# Antibody mutations against the B5 domain of phenylalanine--tRNA ligase

The target was the B5 domain of the Helicobacter pylori phenylalanine--tRNA ligase beta subunit: LKDRTLTFQLEDITEILGLAVEKEKIQGILKNLGFKVSVKEPNSKPQILEVIAPNFRHDIKTIQDIAEEILRFVGIDNLVS

The starting antibody Fv had heavy (H:) and light (L:) chains, each numbered sequentially: VH: QVQLQESGPGLVKPSETLSLTCTVSGFSVGDYSHHWVRQAPGKGLEWLGVINMLRYTFYNTPFTSRLTISVDTSKNQFSLKLSSVTAADTAVYYCARQSYRSLAHWGQGTLVTVSS VL: EIVLTQSPDFQSVTPKEKVTITCRASQSSSLPVHWYQQKPDQSPKLLIKHTSKLESGIPSRFSGSGSGTDFTLTINSLEAEDAATYYCQQRSENGITFGQGTKLEIK

Predicted starting complex, target first:
């Protein structure tokens, strides 16, 4: 099995969540969950992230799945679903 | 063209629930995050909360026990309910659509007065 | 929670002057600030997004800059129509915070 790679703009996470999370925190959260995270062309605008999900994470297919993982560690006291 | 329009009663009695609806056109309400912001007379802007593209809501801390934001995709609307209102809740209420971390599209605003 | 403090609260200005409004965040971050103009009885209008990017249709006399805790809105040659209240705004994981506003009036 190959790890799944997702590439997306940092701003797209903000658009999905309605809240902003600092790039460093996004990277930290994802790395702690076993994802490999890199910033492609770090001075580019918009900033682009490359995220590699471990092959055992079959539930990670889209940027929305990444956003949901980040959401678990962001403002959980304000979360209503 | 992108439009948002607030609607609802302009007068609400103390202790009752303030209910507002934002009707959107030119886009599907479910495709964006949506915010409510209010402005008391002569005062600044106060963010109330957001309903995001995943249907989760986040409320400004003072409002977490009284505020409900919801979306109705079949009517292309999102709504605000604020319970147990007092005179301090008298304000112009705005709905707004998020675009690129900012609030680029706003409704015209509707004044809600809380009075006996 | 982040607090945005604008300076000045109020300024009486002469047309053609350069006007600078500051916005200070209580916490340093990499998050951008956005600026809104609000005229009496109107909804807010986005002027500057992502700290320095001019929104479509906004005159080039408006500009924004800043990072960390200190952000600035500049009007390089004030026009009479620029009399309004200006708000900075930052989005964080705690939601949206607005500055208290800066009112500009024409002398």
């Amino acid at each position: 099995l190959k790890d799944r790679t997702l590439t997306f703009q940092l701003e797209d996470i903000t658009e999905i969540l309605g809240l902003a999370v600092e790039k460093e925190k996004i990277q930290g959260i994802l790395k702690n969950l076993g994802f490999k995270v890199s910033v492609k062309e770090p001075n580019s605008k918009p900033q682009i992230l490359e995220v590699i999900a471990p092959n055992f994470r079959h539930d990670i297919k889209t940027i929305q799945d990444i956003a949901e993982e980040i959401l678990r560690f962001v403002g959980i006291d304000n979360l209503v679903s | 063209q992108v439009q948002l329009q607030e609607s609802g009663p302009g007068l609400v009695k103390p202790s009752e629930t303030l209910s507002l609806t934002c009707t959107v056109s030119g886009f599907s309400v479910g495709d964006y995050s949506h915010h409510w912001v209010r402005q008391a007379p002569g005062k600044g802007l106060e963010w109330l909360g957001v309903i995001n593209m995943l249907r989760y809501t986040f409320y400004n801390t003072p409002f977490t026990s009284r505020l409900t934001i919801s979306v109705d995709t079949s009517k292309n609307q999102f709504s605000l309910k604020l319970s147990s209102v007092t005179a301090a809740d008298t304000a112009v209420y705005y709905c707004a659509r998020q675009s690129y971390r900012s609030l680029a599209h706003w409704g015209q605003g509707t004044l809600v007065t809380v009075s006996s | 929670e982040i607090v945005l403090t604008q300076s000045p609260d109020f300024q009486s200005v002469t047309p053609k002057e350069k006007v600078t409004i500051t916005c200070r965040a209580s916490q340093s971050s990499s998050l951008p600030v956005h600026w809104y103009q609000q005229k009496p009885d109107q909804s807010p209008k986005l002027l500057i997004k992502h700290t320095s990017k001019l929104e479509s249709g906004i005159p080039s006399r408006f500009s924004g800059s800043g990072s960390g805790t200190d952000f600035t809105l500049t009007i390089n040659s004030l026009e009479a129509e620029d009399a309004a209240t200006y708000y900075c705004q930052q989005r964080s994981e705690n939601g949206i915070t607005f500055g208290q506003g800066t009112k500009l009036e024409i002398k």

Every effect described here came from a model's assessment of a predicted interface, so neither structures nor outcomes were measured.

## CDR-H3 and CDR-H2 against the target's helices

Round 1 changed Q to N at position H:98, and predicted affinity increased. H:Q98 had formed hydrogen bonds with target E15 and the backbone of target T14, while resting against target E15 and G18. Asparagine, with the same amide on a shorter stem, only grazed these residues, so the contacts did not explain the gain. This variant became the parent, the design on which further mutations were made.

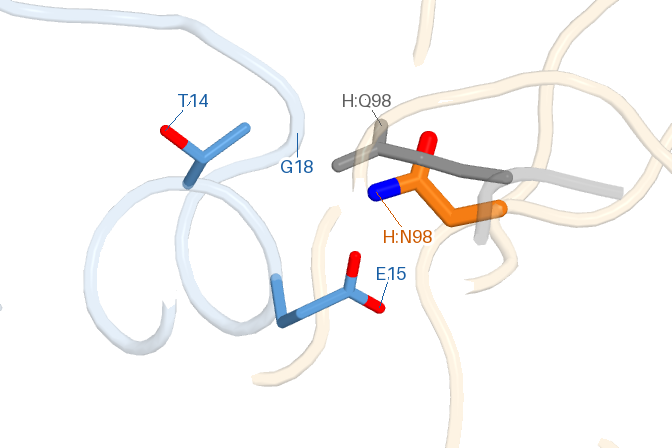
Q to N at position H:98, with the old side chain in gray, the new one in orange and target T14, E15 and G18 in blue. Each close-up shows one of several predicted models, with close polar atoms joined by dashes; the text counts only contacts that most of the models share.

In round 2, L to Q at position H:54 was predicted to be very harmful. The leucine had nestled against target I16, Q64, A67 and E68, whereas the glutamine variant could not be placed reliably on the target. A polar amide was probably a poor partner for the nonpolar side chains and carbon stems of this patch. The parent kept H:L54.

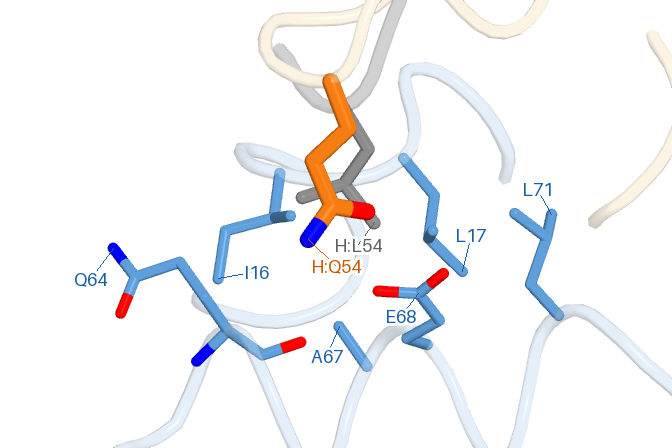
L to Q at position H:54, overlaid on the parent's pose, with target I16, L17, Q64, A67, E68 and L71.

## CDR-L1 beside target E22 and E24

Round 3 tried S to K at position L:30, which left the ranking essentially unchanged. The serine had hydrogen-bonded to target E22 through its backbone and side chain, while lysine formed a salt bridge with target E24 instead. One polar attachment seemed to have been traded for another of similar worth, and the mutation was not kept.

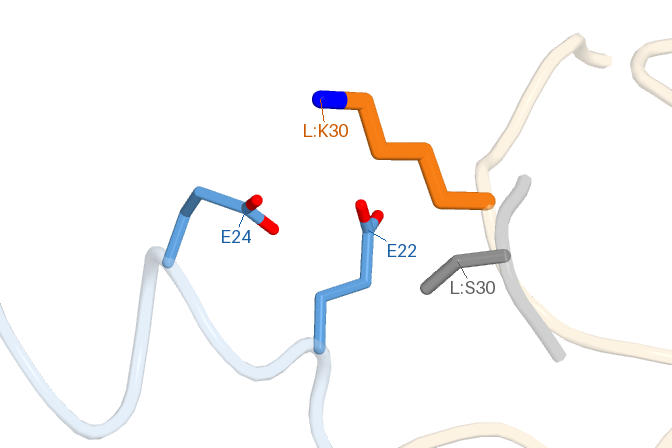
S to K at position L:30, beside target E22 and E24.

Next door, S to R at position L:29 had a neutral predicted effect in round 4. Serine had hardly reached target E22, but arginine lay against it and made a salt bridge. Charged groups give up favorable contact with water when they pair, which may have cancelled the benefit. L:S29 stayed in the parent.

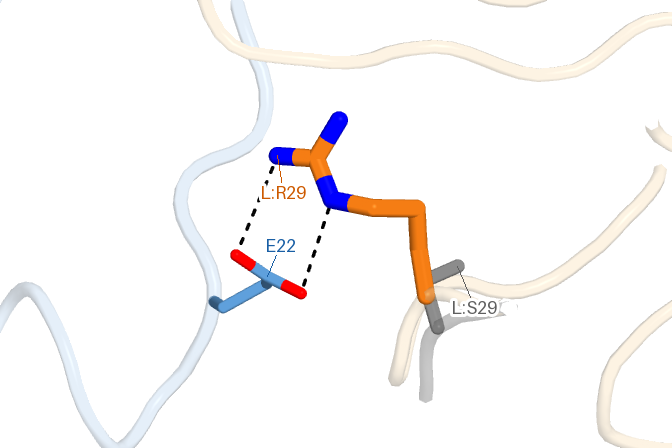
S to R at position L:29, with target E22.

## CDR-H2 along target I16 to L19

With T in place of N at position H:52, the round 5 variant ranked far lower. H:N52 had leaned on target L17 and hydrogen-bonded to its backbone, and after the mutation no dependable binding arrangement emerged. Threonine is shorter and branches close to the main chain, so it may have been unable to reproduce that bond. The parent was retained.

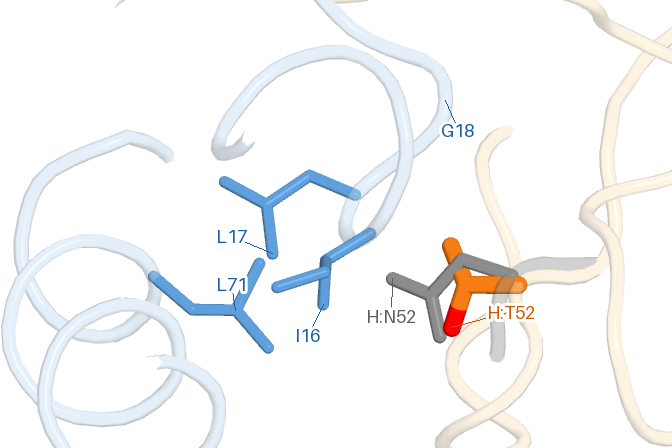
N to T at position H:52, superimposed on the parent's pose, with target I16, L17, G18 and L71.

Round 6 changed N to Y at position H:52 and also came out far behind in the prediction. Again the placement was too uncertain to show what replaced the contact with target L17. Since a small and a large hydroxyl-bearing residue both fared badly, the site probably depended on the particular reach and geometry of the asparagine amide. H:N52 remained.

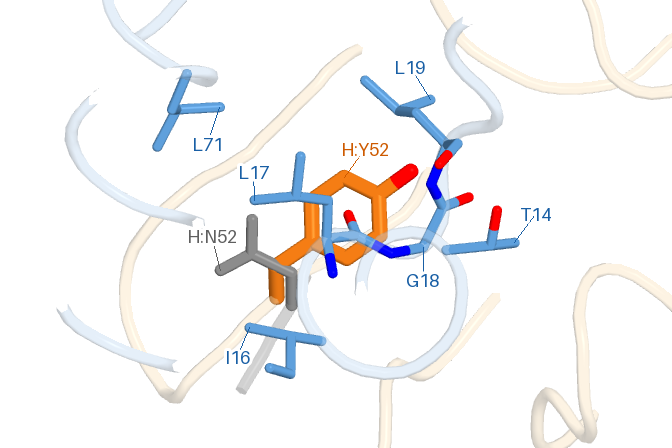
N to Y at position H:52, set onto the parent's pose, with target T14, I16, L17, G18, L19 and L71.

The predicted effect of M to A at position H:53, in round 7, was strongly negative. Alanine preserved the main-chain hydrogen bond with target I16 but lost methionine's packing against that residue. A new contact elsewhere, between L:R91 and target G18, did not make up the difference. The hydrophobic cover over target I16 appeared to matter in its own right, and the parent kept its methionine.

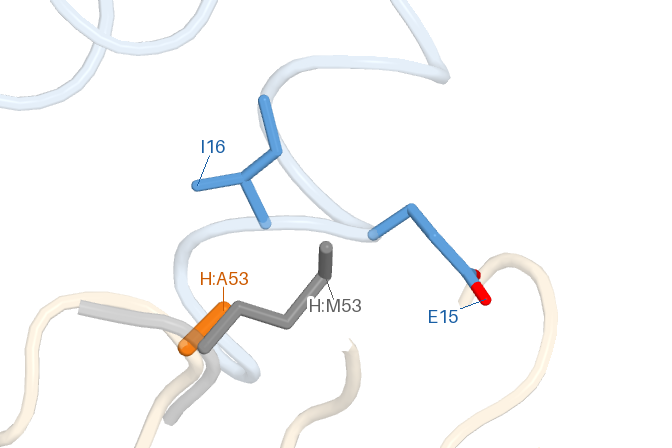
M to A at position H:53, next to target E15 and I16.

Round 8 introduced F to S at position H:58, and predicted affinity decreased sharply. The phenyl ring had lain against target L19 and L71, leucines far apart in sequence but brought together by the fold. The serine variant gave no trustworthy model of the complex, plausibly because a small polar group could not cover this greasy surface. It was discarded.

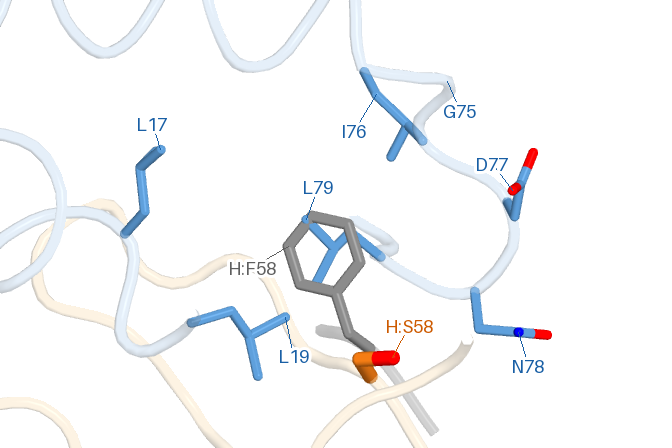
F to S at position H:58, with target residues including L17, L19, N78 and L79.

## CDR-H3 near target T14

In round 9, R to G at position H:101 came out ahead in the prediction. Arginine had packed against target T14, which glycine scarcely brushed. Elsewhere, however, H:M53 gained contact with target E15, and H:Y100 with target E11. Removing a bulky side chain, or making the backbone more flexible, may have let these residues settle closer. H:G101 joined H:N98 in the parent.

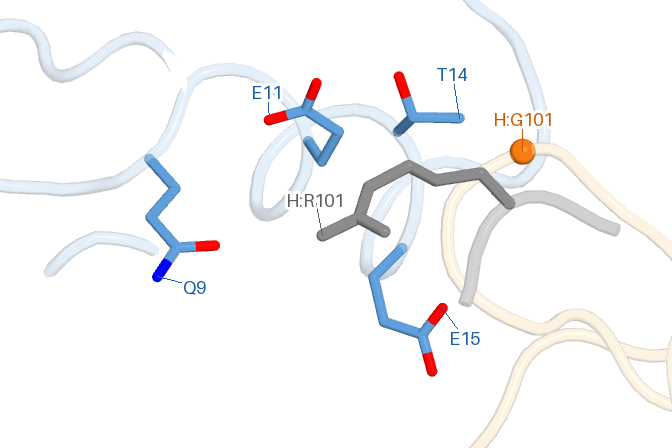
R to G at position H:101, with target Q9, E11, T14 and E15.

## The light chain along target G18 to E24

Round 10 tested S to Y at position L:30, and the variant ranked lower. Tyrosine kept the backbone hydrogen bond to target E22 and rested on target E24, while L:E93 gained contact with target V74, but the bond from the serine hydroxyl was gone. Lysine had offered a salt bridge in exchange for that bond; an aromatic ring beside acidic residues was presumably poorer compensation. L:S30 was retained.

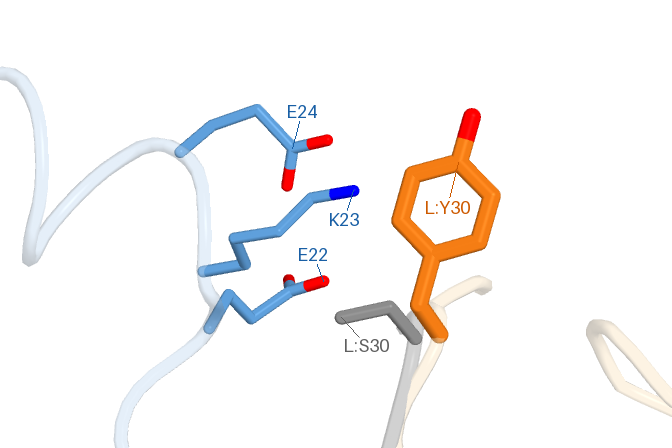
S to Y at position L:30, alongside target E22, K23 and E24.

R to A at position L:91, the mutation in round 11, was predicted to be helpful. Arginine had stretched across target G18, L19 and A20 and hydrogen-bonded to the G18 backbone, whereas alanine made only glancing contact with A20. Meanwhile H:Y56 gained packing against target E68 and L:E93 against target V74, and H:M53 lost its contact with target E15. The smaller residue may have allowed a better overall seating, despite the local losses. L:A91 was carried forward.

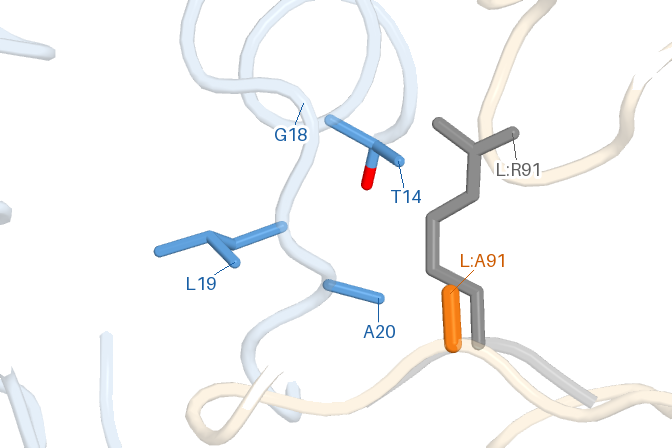
R to A at position L:91, with target T14, G18, L19 and A20.

Round 12 changed S to L at position L:92, with little change in predicted affinity. Either residue made the same backbone-to-backbone hydrogen bond with target A20. Such a bond uses no side-chain atoms, which probably explained why two very different residues served about equally well. The parent kept serine.

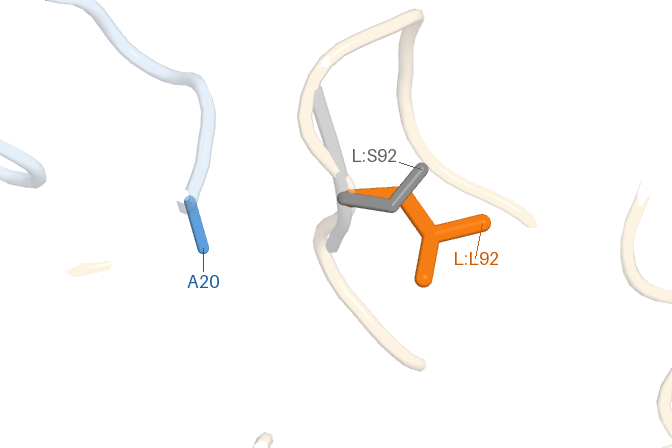
S to L at position L:92, beside target A20.

## The heavy chain around target E15

In round 13, S to R at position H:33 ranked far below the parent. The serine had formed hydrogen bonds with the backbone of target E15, I16 and G18, but with arginine the prediction settled on no convincing complex. So close an approach to the target's main chain likely left no room for a long, charged side chain. The mutation was dropped.

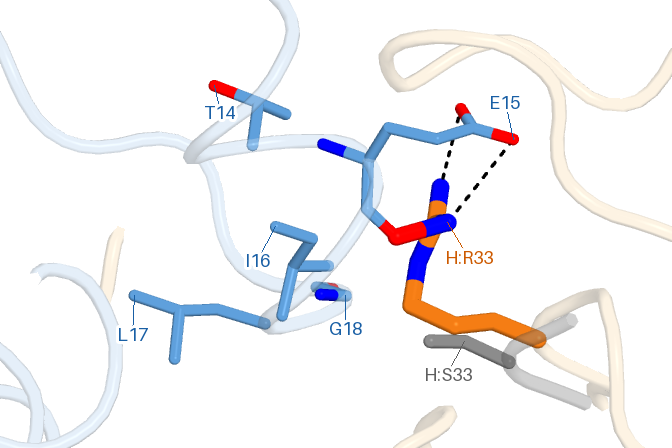
S to R at position H:33, with target T14 through G18.

Round 14 made the mutation S to N at position H:99, which was predicted to be harmless but no improvement. Both residues only skimmed target E15. Exchanging small polar side chains apparently mattered little at a position so loosely engaged, and the parent was unchanged.

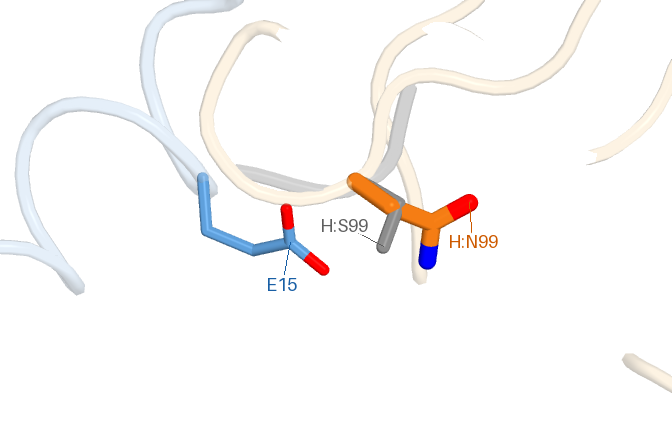
S to N at position H:99, near target E15.

Y to R at position H:100 came out about level with the parent in round 15. Like tyrosine, arginine lay against target E11 and E15 and bonded to E15 through its backbone. It added a hydrogen bond to target Q9 and a salt bridge with target D12, while H:Y56 lost its packing against target E68. That loss, or the cost of stripping water from the charges, may have offset the additions. H:Y100 stayed.

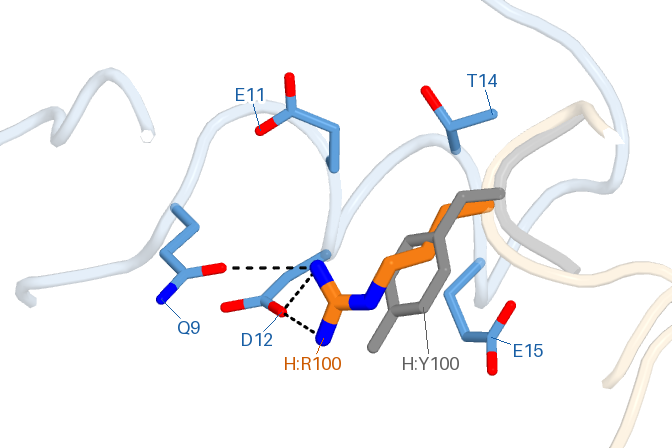
Y to R at position H:100, with target Q9, E11, D12, T14 and E15.

## The interface as a whole

The best design combined Q to N at position H:98, R to G at position H:101 and R to A at position L:91. It ranked far higher than the start, and its interface was predicted with confidence. In this complex H:N98 hydrogen-bonded to target E15 and the backbone of target T14, as it had not when first introduced.

Its sequence was: VH: QVQLQESGPGLVKPSETLSLTCTVSGFSVGDYSHHWVRQAPGKGLEWLGVINMLRYTFYNTPFTSRLTISVDTSKNQFSLKLSSVTAADTAVYYCARNSYGSLAHWGQGTLVTVSS VL: EIVLTQSPDFQSVTPKEKVTITCRASQSSSLPVHWYQQKPDQSPKLLIKHTSKLESGIPSRFSGSGSGTDFTLTINSLEAEDAATYYCQQASENGITFGQGTKLEIK

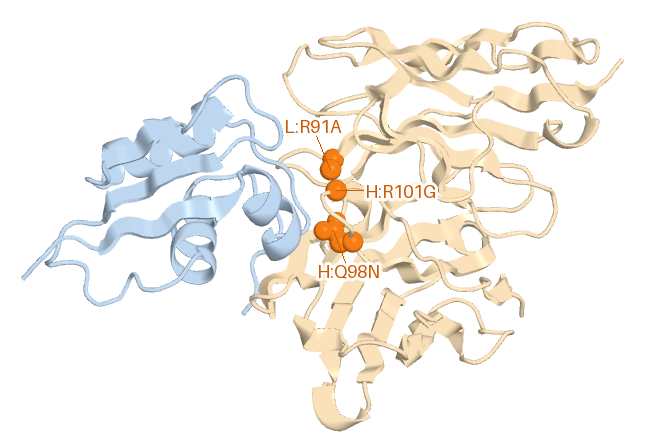
The whole final complex, with the target in pale blue, the binder in pale orange and the side chains that differ from the start as orange spheres.

The predictions favored a binder that combined hydrophobic packing from CDR-H2 with hydrogen bonds along the target's backbone. They preferred substantial nonpolar side chains at H:M53, H:L54 and H:F58, covering target I16, A67, L19 and L71, and compact polar ones at H:S33 and H:N52, bonding to the main chain from target E15 to G18. H:Y56, H:T57, L:L31 and L:E93 also made contacts, but their importance went untested.

Shorter side chains were favored at H:98, H:101 and L:91, even at the expense of local contacts. Although the target offered many acidic residues, new salt bridges from L:29, L:30 or H:100 brought no predicted gain. The changes to avoid, by these predictions, were tyrosine at L:30 and, above all, arginine at H:33, replacing the amide at H:52, or putting small or polar residues in place of the hydrophobic side chains of CDR-H2.